User: My target is an HU family DNA-binding protein from Bacteroidota: MTNKELVAELSDQLGWTQVRVSEVLAQTVEQLNSNLAINATITIPNFGTFQTRKRAERISVNPQTQQRFLVPPKISVNFKPASVLKEKFK

The starting design is a 66-residue minibinder: GKSKKEQAEERLEVLMTMLEIRFRRYAEENGGVSSMEEFFNALPEEEQELIVKMFAKALEELEENQ

Here is the predicted structure of the unmutated complex.
Amino acid sequence: MTNKELVAELSDQLGWTQVRVSEVLAQTVEQLNSNLAINATITIPNFGTFQTRKRAERISVNPQTQQRFLVPPKISVNFKPASVLKEKFK
Amino acid sequence: GKSKKEQAEERLEVLMTMLEIRFRRYAEENGGVSSMEEFFNALPEEEQELIVKMFAKALEELEENQ
């Protein structure tokens, strides 16, 4: 899906102009400097819940070279949609 | 002229609608039988983290400006 297609579909579904949609998308990207809490639960009413987990740093082995390498810590995310959202897409 | 609360509400609404649009496209490409959980879990981990950070920021601003 292209950016243009996304903006057009957002505009149609929200009932907003494409300019307004584009501005809000740009603001969303510009606001992206939040520190995400470890093991947080983020609940969006009538939409769903995001659960974050910090995966610990670990040592793994490259199966092709047999070399040990460091896997840096990561945040994993699980999403559980609310019942209302699931019903919307039946 | 929009308040900080209204700006955060708009961002949250755009994010929710964006995921719904992307899920609909994903489901169509997979014969219409996919769940929204399957869609999200199929996204690259970097994109999952980005999405969650955007939602978390919008919610934080809503709570701070209530």

How does it sit on the target?

Advisor: All the structures and binding outcomes here are a model's predictions, and none comes from an experiment.

The binder has three helices. Helix 1 lays V14, T17, M18 and I21 against a helical target surface that includes L6, L10, L14 and W16. Binder F40 in helix 2 and V52 and F55 in helix 3 cover a hydrophobic sheet formed by target I44, F47, F50, V77 and F79. Salt bridges join binder E20 to target K88, and binder R25 to target E5 and E9.

User: What happens with E13→G, R25→I and E37→P?

Advisor: Predicted affinity decreases sharply. Binder I25 still meets target M1 but cannot form the salt bridges to E5 and E9, and G13 nearly loses target L14. Binder P37 stays against target P81. Glycine and proline may also destabilize their helices, so the cause could be shared.

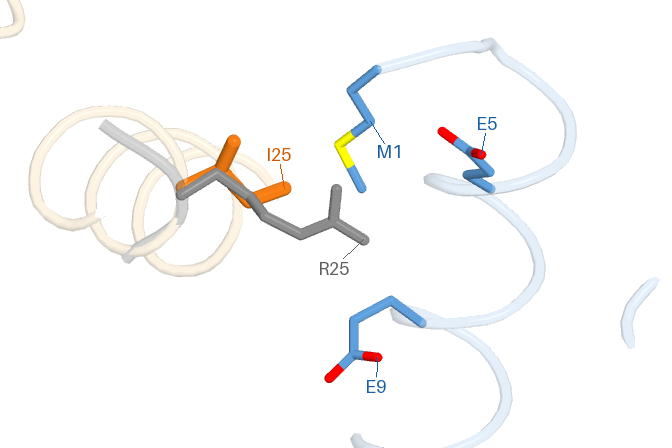
R25→I near target M1, E5 and E9, with the old side chain gray, the new one orange and target residues blue. In every panel, a dashed line is a polar contact in that particular model; a bond that most other predictions lack is treated as absent in the text.

User: What about E13→T, E20→S, V52→I and A56→V?

Advisor: There is a large decrease in predicted affinity, and the starting design stays. This variant cannot be placed reliably on the target, so its contacts are unknown. One plausible cost is that serine lacks the charge binder E20 offers target K88.

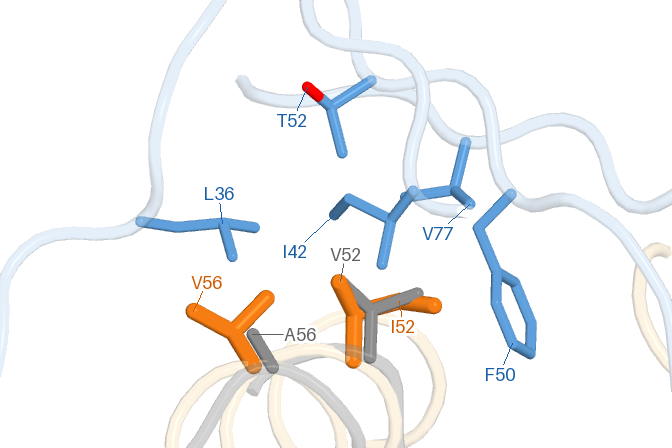
V52→I and A56→V with target L36, I42, F50 and V77.

User: And L19→M, E45→H and L59→M?

Advisor: Predicted affinity increases, making this the best design so far. In helix 3, L59 only grazes the target's sheet, whereas the longer, flexible M59 rests on target I44 and P45. Binder H45 trades salt bridges with target R55 and K74 for packing on K74 and a hydrogen bond to the I75 backbone. Binder M19 keeps target F47. Any of the three may contribute, and all carry forward.

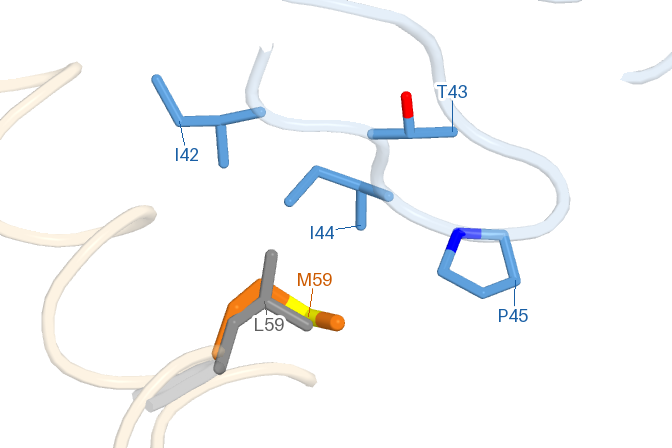
L59→M beside target I42, T43, I44 and P45.

User: How do E13→P and M16→F fare?

Advisor: They decrease predicted affinity greatly. Binder F16 meets target I44 and F47 as methionine does, but P13 hardly reaches target L14. Proline probably distorts helix 1, since nearby binder L12 and L15 also lose contacts.

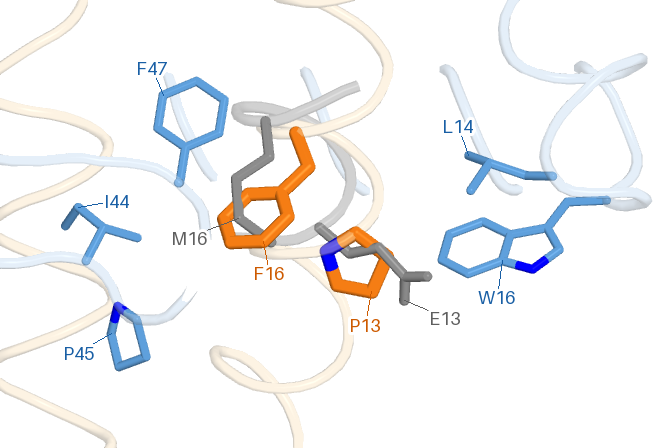
M16→F and E13→P with target L14, W16, I44 and F47.

User: What do T17→F, E37→K, E49→L and F55→V do?

Advisor: Predicted affinity decreases steeply. The smaller binder V55 no longer reaches target F47, F17 loses target L10, and M59 comes off the sheet. New contacts from binder K37 to target N78 and from L49 to target I75 apparently cannot make up for the thinner hydrophobic cover.

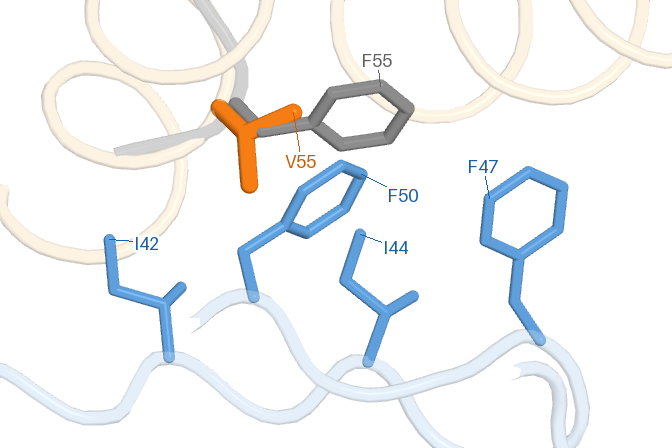
F55→V among target I42, I44, F47 and F50.

User: And L15→I, E20→Q and A56→L?

Advisor: This variant decreases predicted affinity. Binder I15 and L56 keep their partners, target T28 and I42. Binder Q20 stays on target L85 and F89 but loses the K88 salt bridge. Glutamine is close to glutamate in shape, which suggests that the charge matters.

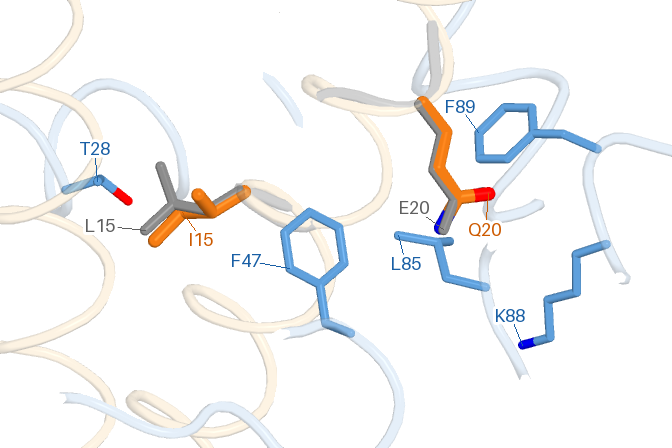
E20→Q and L15→I with target T28, L85, K88 and F89.

User: What about V14→L, M16→E, E28→K and V52→A?

Advisor: Predicted affinity increases, and all four join the best design so far. Binder L14 occupies the same pocket of target L10, W16, V24 and L25, perhaps filling it better. Binder E16 keeps target F47 but gives up I44, A52 retains valine's partners, and K28 makes no lasting contact. Leucine and alanine also suit helices better than valine does, which may help.

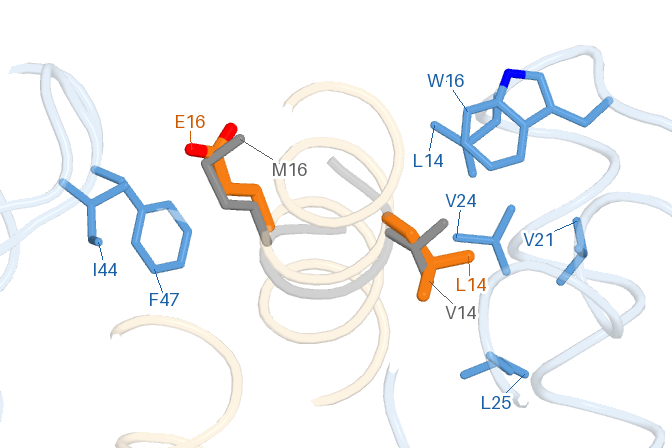
V14→L and M16→E with target W16, V24, L25, I44 and F47.

User: How about M18→G, I51→Y and A56→M?

Advisor: Predicted affinity is about unchanged, so these are not kept. Binder G18 largely lets go of target L6, as Y51 does of target F50, while M56 extends from target I42 to L36 and A37. The losses and gains may cancel.

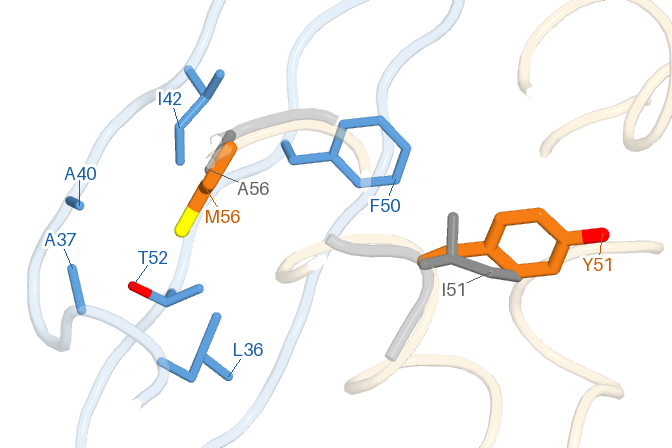
A56→M and I51→Y near target L36, A37, I42 and F50.

User: What comes of L50→D and K57→A?

Advisor: The pair increases predicted affinity and becomes part of the best design so far. In helix 3, D50 still lies against target L32 and A57 against target Q31, so the contacts do not explain the gain. Both changes make the binder more negative, which might suit a DNA-binding target.

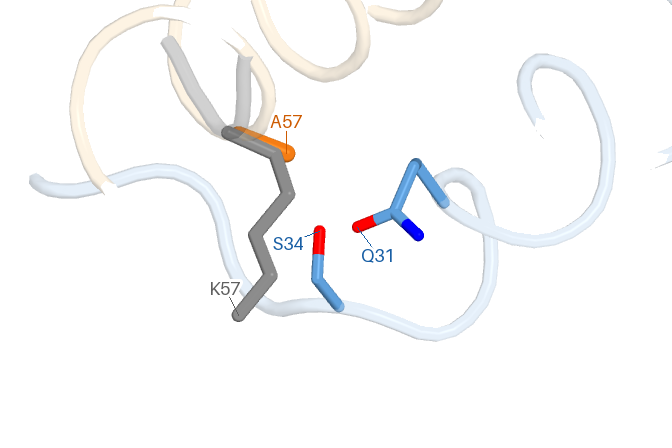
K57→A beside target Q31 and S34.

User: And R25→A, A52→S and A57→F?

Advisor: Here predicted affinity decreases. Binder A25 loses the salt bridge to target E9 and most of its contact with M1. The polar S52 leaves target L36, although binder F57 picks that residue up. Both replacements of R25 accompany a decrease, hinting that its charge is useful.

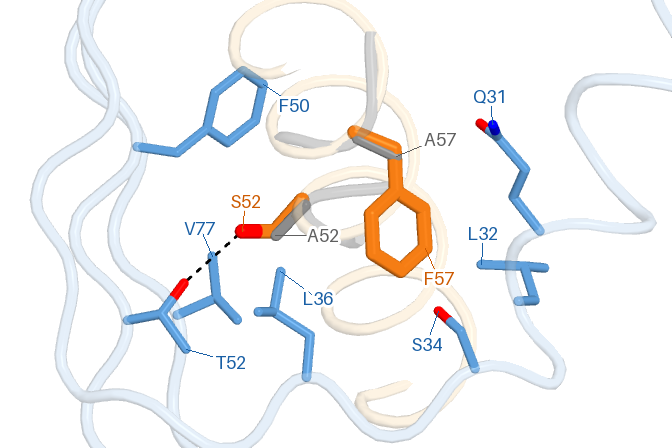
A52→S and A57→F with target Q31, L36, F50 and V77.

User: What happens with E16→V, E20→R, F55→Y and A56→W?

Advisor: A large decrease in predicted affinity follows. Binder R20 reverses the charge that pairs with target K88 and loses its packing there. Binder Y55 keeps its neighbours but brings a hydroxyl into a hydrophobic patch, another possible cost. Binder V16 stays on target F47, and W56 adds target L36 and A37.

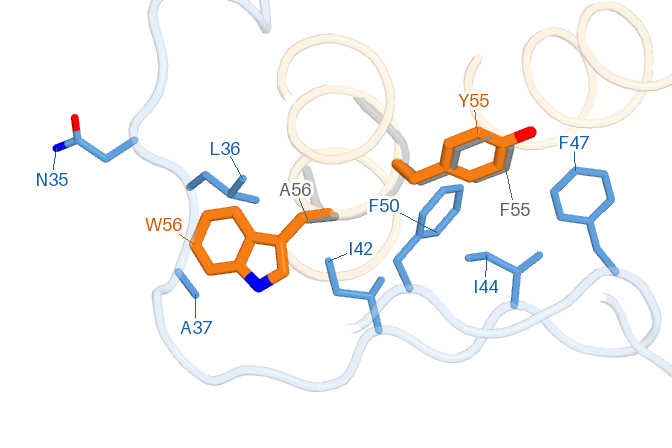
F55→Y and A56→W with target L36, A37, I42, I44, F47 and F50.

User: How do Q48→I and A56→I fare?

Advisor: Predicted affinity decreases markedly. Binder I48 gains packing on target V77 and I56 keeps target I42, but binder F40 loses V77 and A52 loses target L36. The branched side chains may disturb how their neighbours settle on the target.

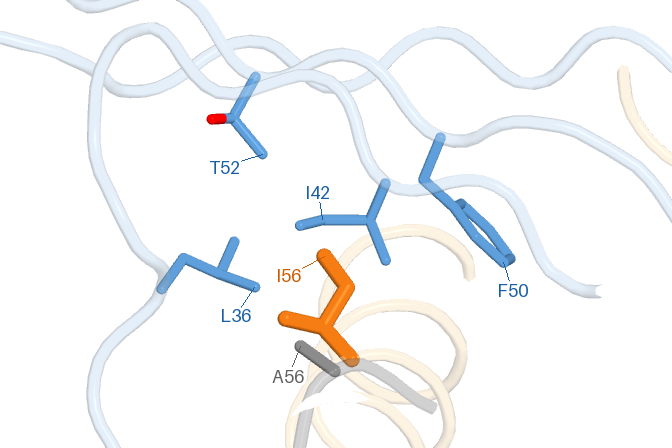
A56→I near target L36, I42, F50 and T52.

User: And A56→K with M59→Q?

Advisor: Predicted affinity holds roughly level, and the best design so far stays. Binder K56 still touches target I42, while Q59 keeps target I44 but not P45. These sites seem to tolerate long polar side chains, perhaps because their carbon stems can still pack.

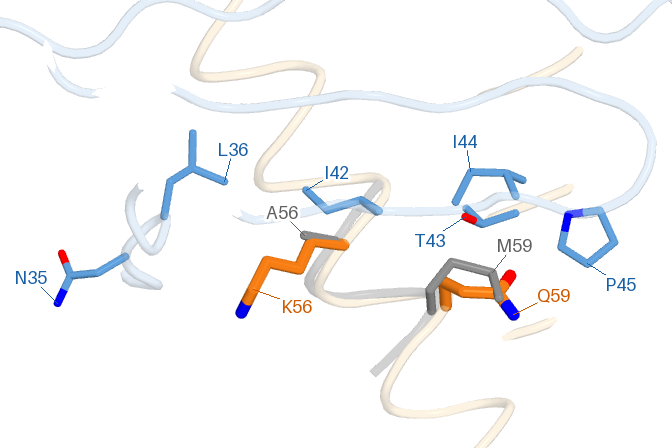
M59→Q and A56→K with target I42, I44 and P45.

User: What about E20→N, E37→V and F55→W?

Advisor: Predicted affinity decreases heavily, and no dependable binding arrangement emerges. The variant removes the acids that pair with target K88 and K86 and enlarges the ring facing the target's sheet. Their effects cannot be separated.

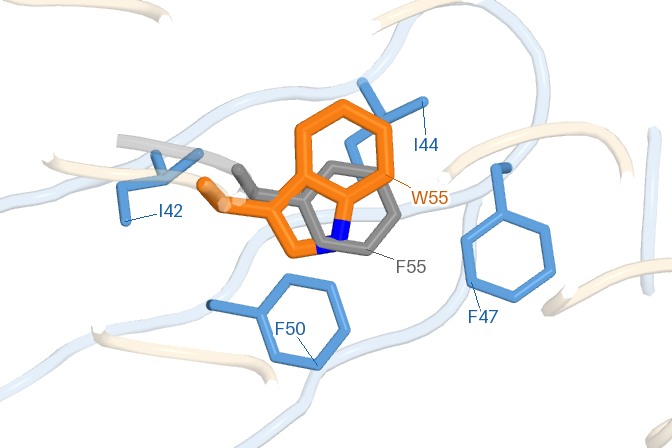
F55→W with target I42, I44, F47 and F50.

User: What do L14→F, E20→K and F40→N do?

Advisor: They decrease predicted affinity by a wide margin, and the binder shifts. Its F14 keeps the same pocket, but N40 loses target F50 and V77 and only brushes F79. Binder K20 retains just target F89, while E16 takes over the salt bridge to target K88. Lost aromatic packing, reversed charge and a crowded pocket are all plausible causes.

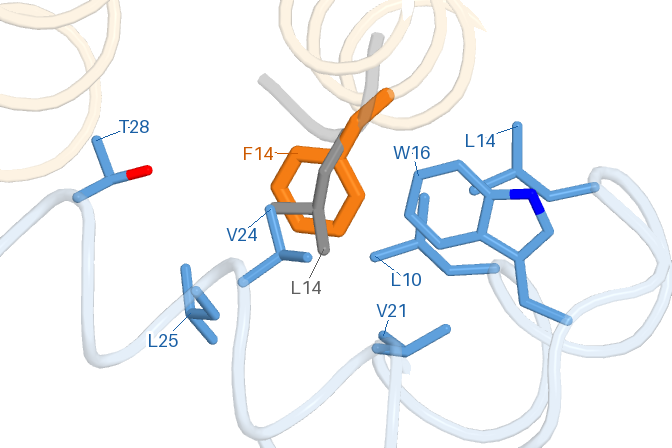
L14→F among target L10, W16, V24 and L25.

User: And R11→K, D50→N, F55→W and M59→R?

Advisor: The decrease in predicted affinity is large. Binder R59 abandons target I44 and P45, K11 exchanges target T28 for Q31, and N50 stays on target L32. Binder W55 keeps its partners, but its bulk may alter the fit, as E20 also loses packing on target L85 and K88.

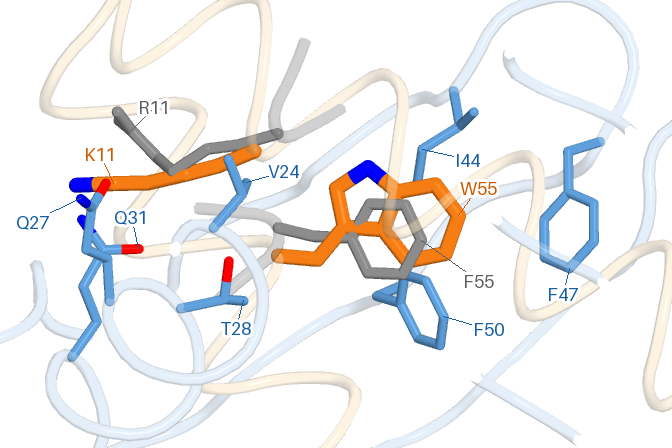
F55→W and R11→K with target Q27, T28, Q31, I44, F47 and F50.

User: How about E16→M and M19→P?

Advisor: Predicted affinity decreases strongly, even though binder M16 regains target I44 and P19 still meets target F47. Proline lacks the backbone hydrogen that a helix needs, so disruption of helix 1 is the likely explanation.

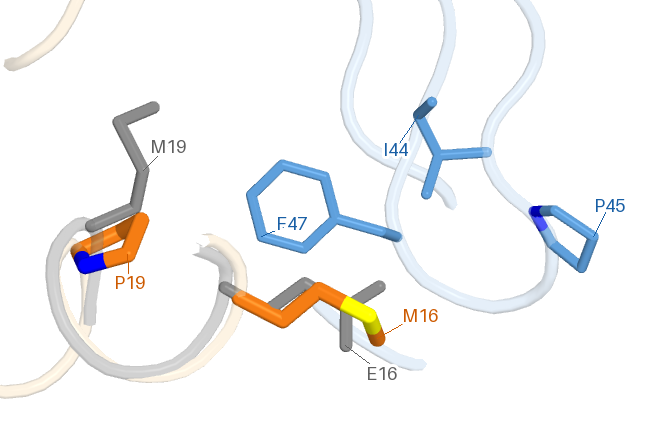
E16→M and M19→P beside target I44, P45 and F47.

User: What happens with R11→N and T17→L?

Advisor: This pair decreases predicted affinity. Binder N11 hydrogen-bonds to target Q27 and keeps T28, while L17 meets target L10, Q13 and L14 as threonine does. These local contacts explain little, though binder R25 loses its salt bridge to target E9.

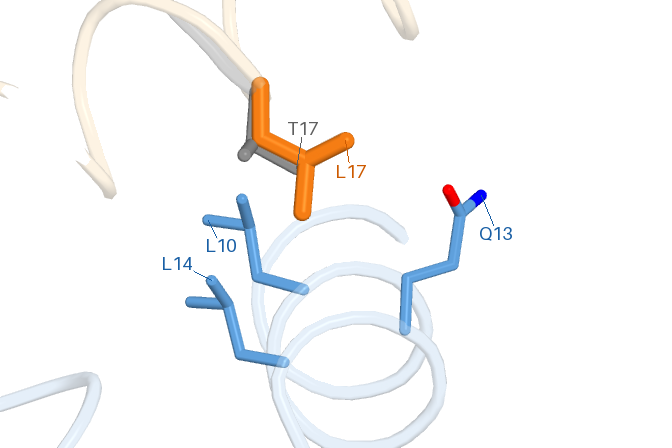
T17→L against target L10, Q13 and L14.

User: Which design is best overall?

Advisor: The best is this sequence: GKSKKEQAEERLELLETMMEIRFRRYAKENGGVSSMEEFFNALPHEEQEDIAKMFAAAMEELEENQ

It carries V14→L, M16→E, L19→M, E28→K, E45→H, L50→D, V52→A, K57→A and L59→M. Its predicted affinity is far above that of the starting design, and its interface is modelled with confidence.

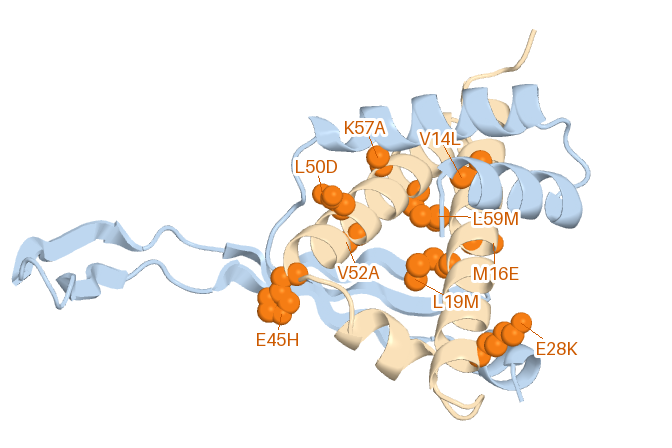
The final complex, with the target pale blue, the binder pale orange and side chains that differ from the start as orange spheres.

User: What does this target want from a binder?

Advisor: The predictions favor well-formed helices that cover two hydrophobic surfaces, with salt bridges around them. Because the changes come in groups, the preferences at single positions are inferences.

On the target's sheet, they favor phenylalanine at binder positions 40 and 55, supported by methionines at 19 and 59 and a small alanine at 52. For the helical pocket around target L10 and W16, they favor a medium aliphatic residue such as leucine at binder position 14. At the edges, they favor binder E20 facing target K88 and binder R25 facing target E9.

Every variant that replaces binder E20, R25 or F55 has lower predicted affinity, so those residues are best kept. The predictions also argue against proline within helix 1 and a small polar residue at 40. At binder position 56, alanine suffices and flexible methionine or lysine appears tolerated, while branched side chains and tryptophan occur only in variants with decreased predicted affinity.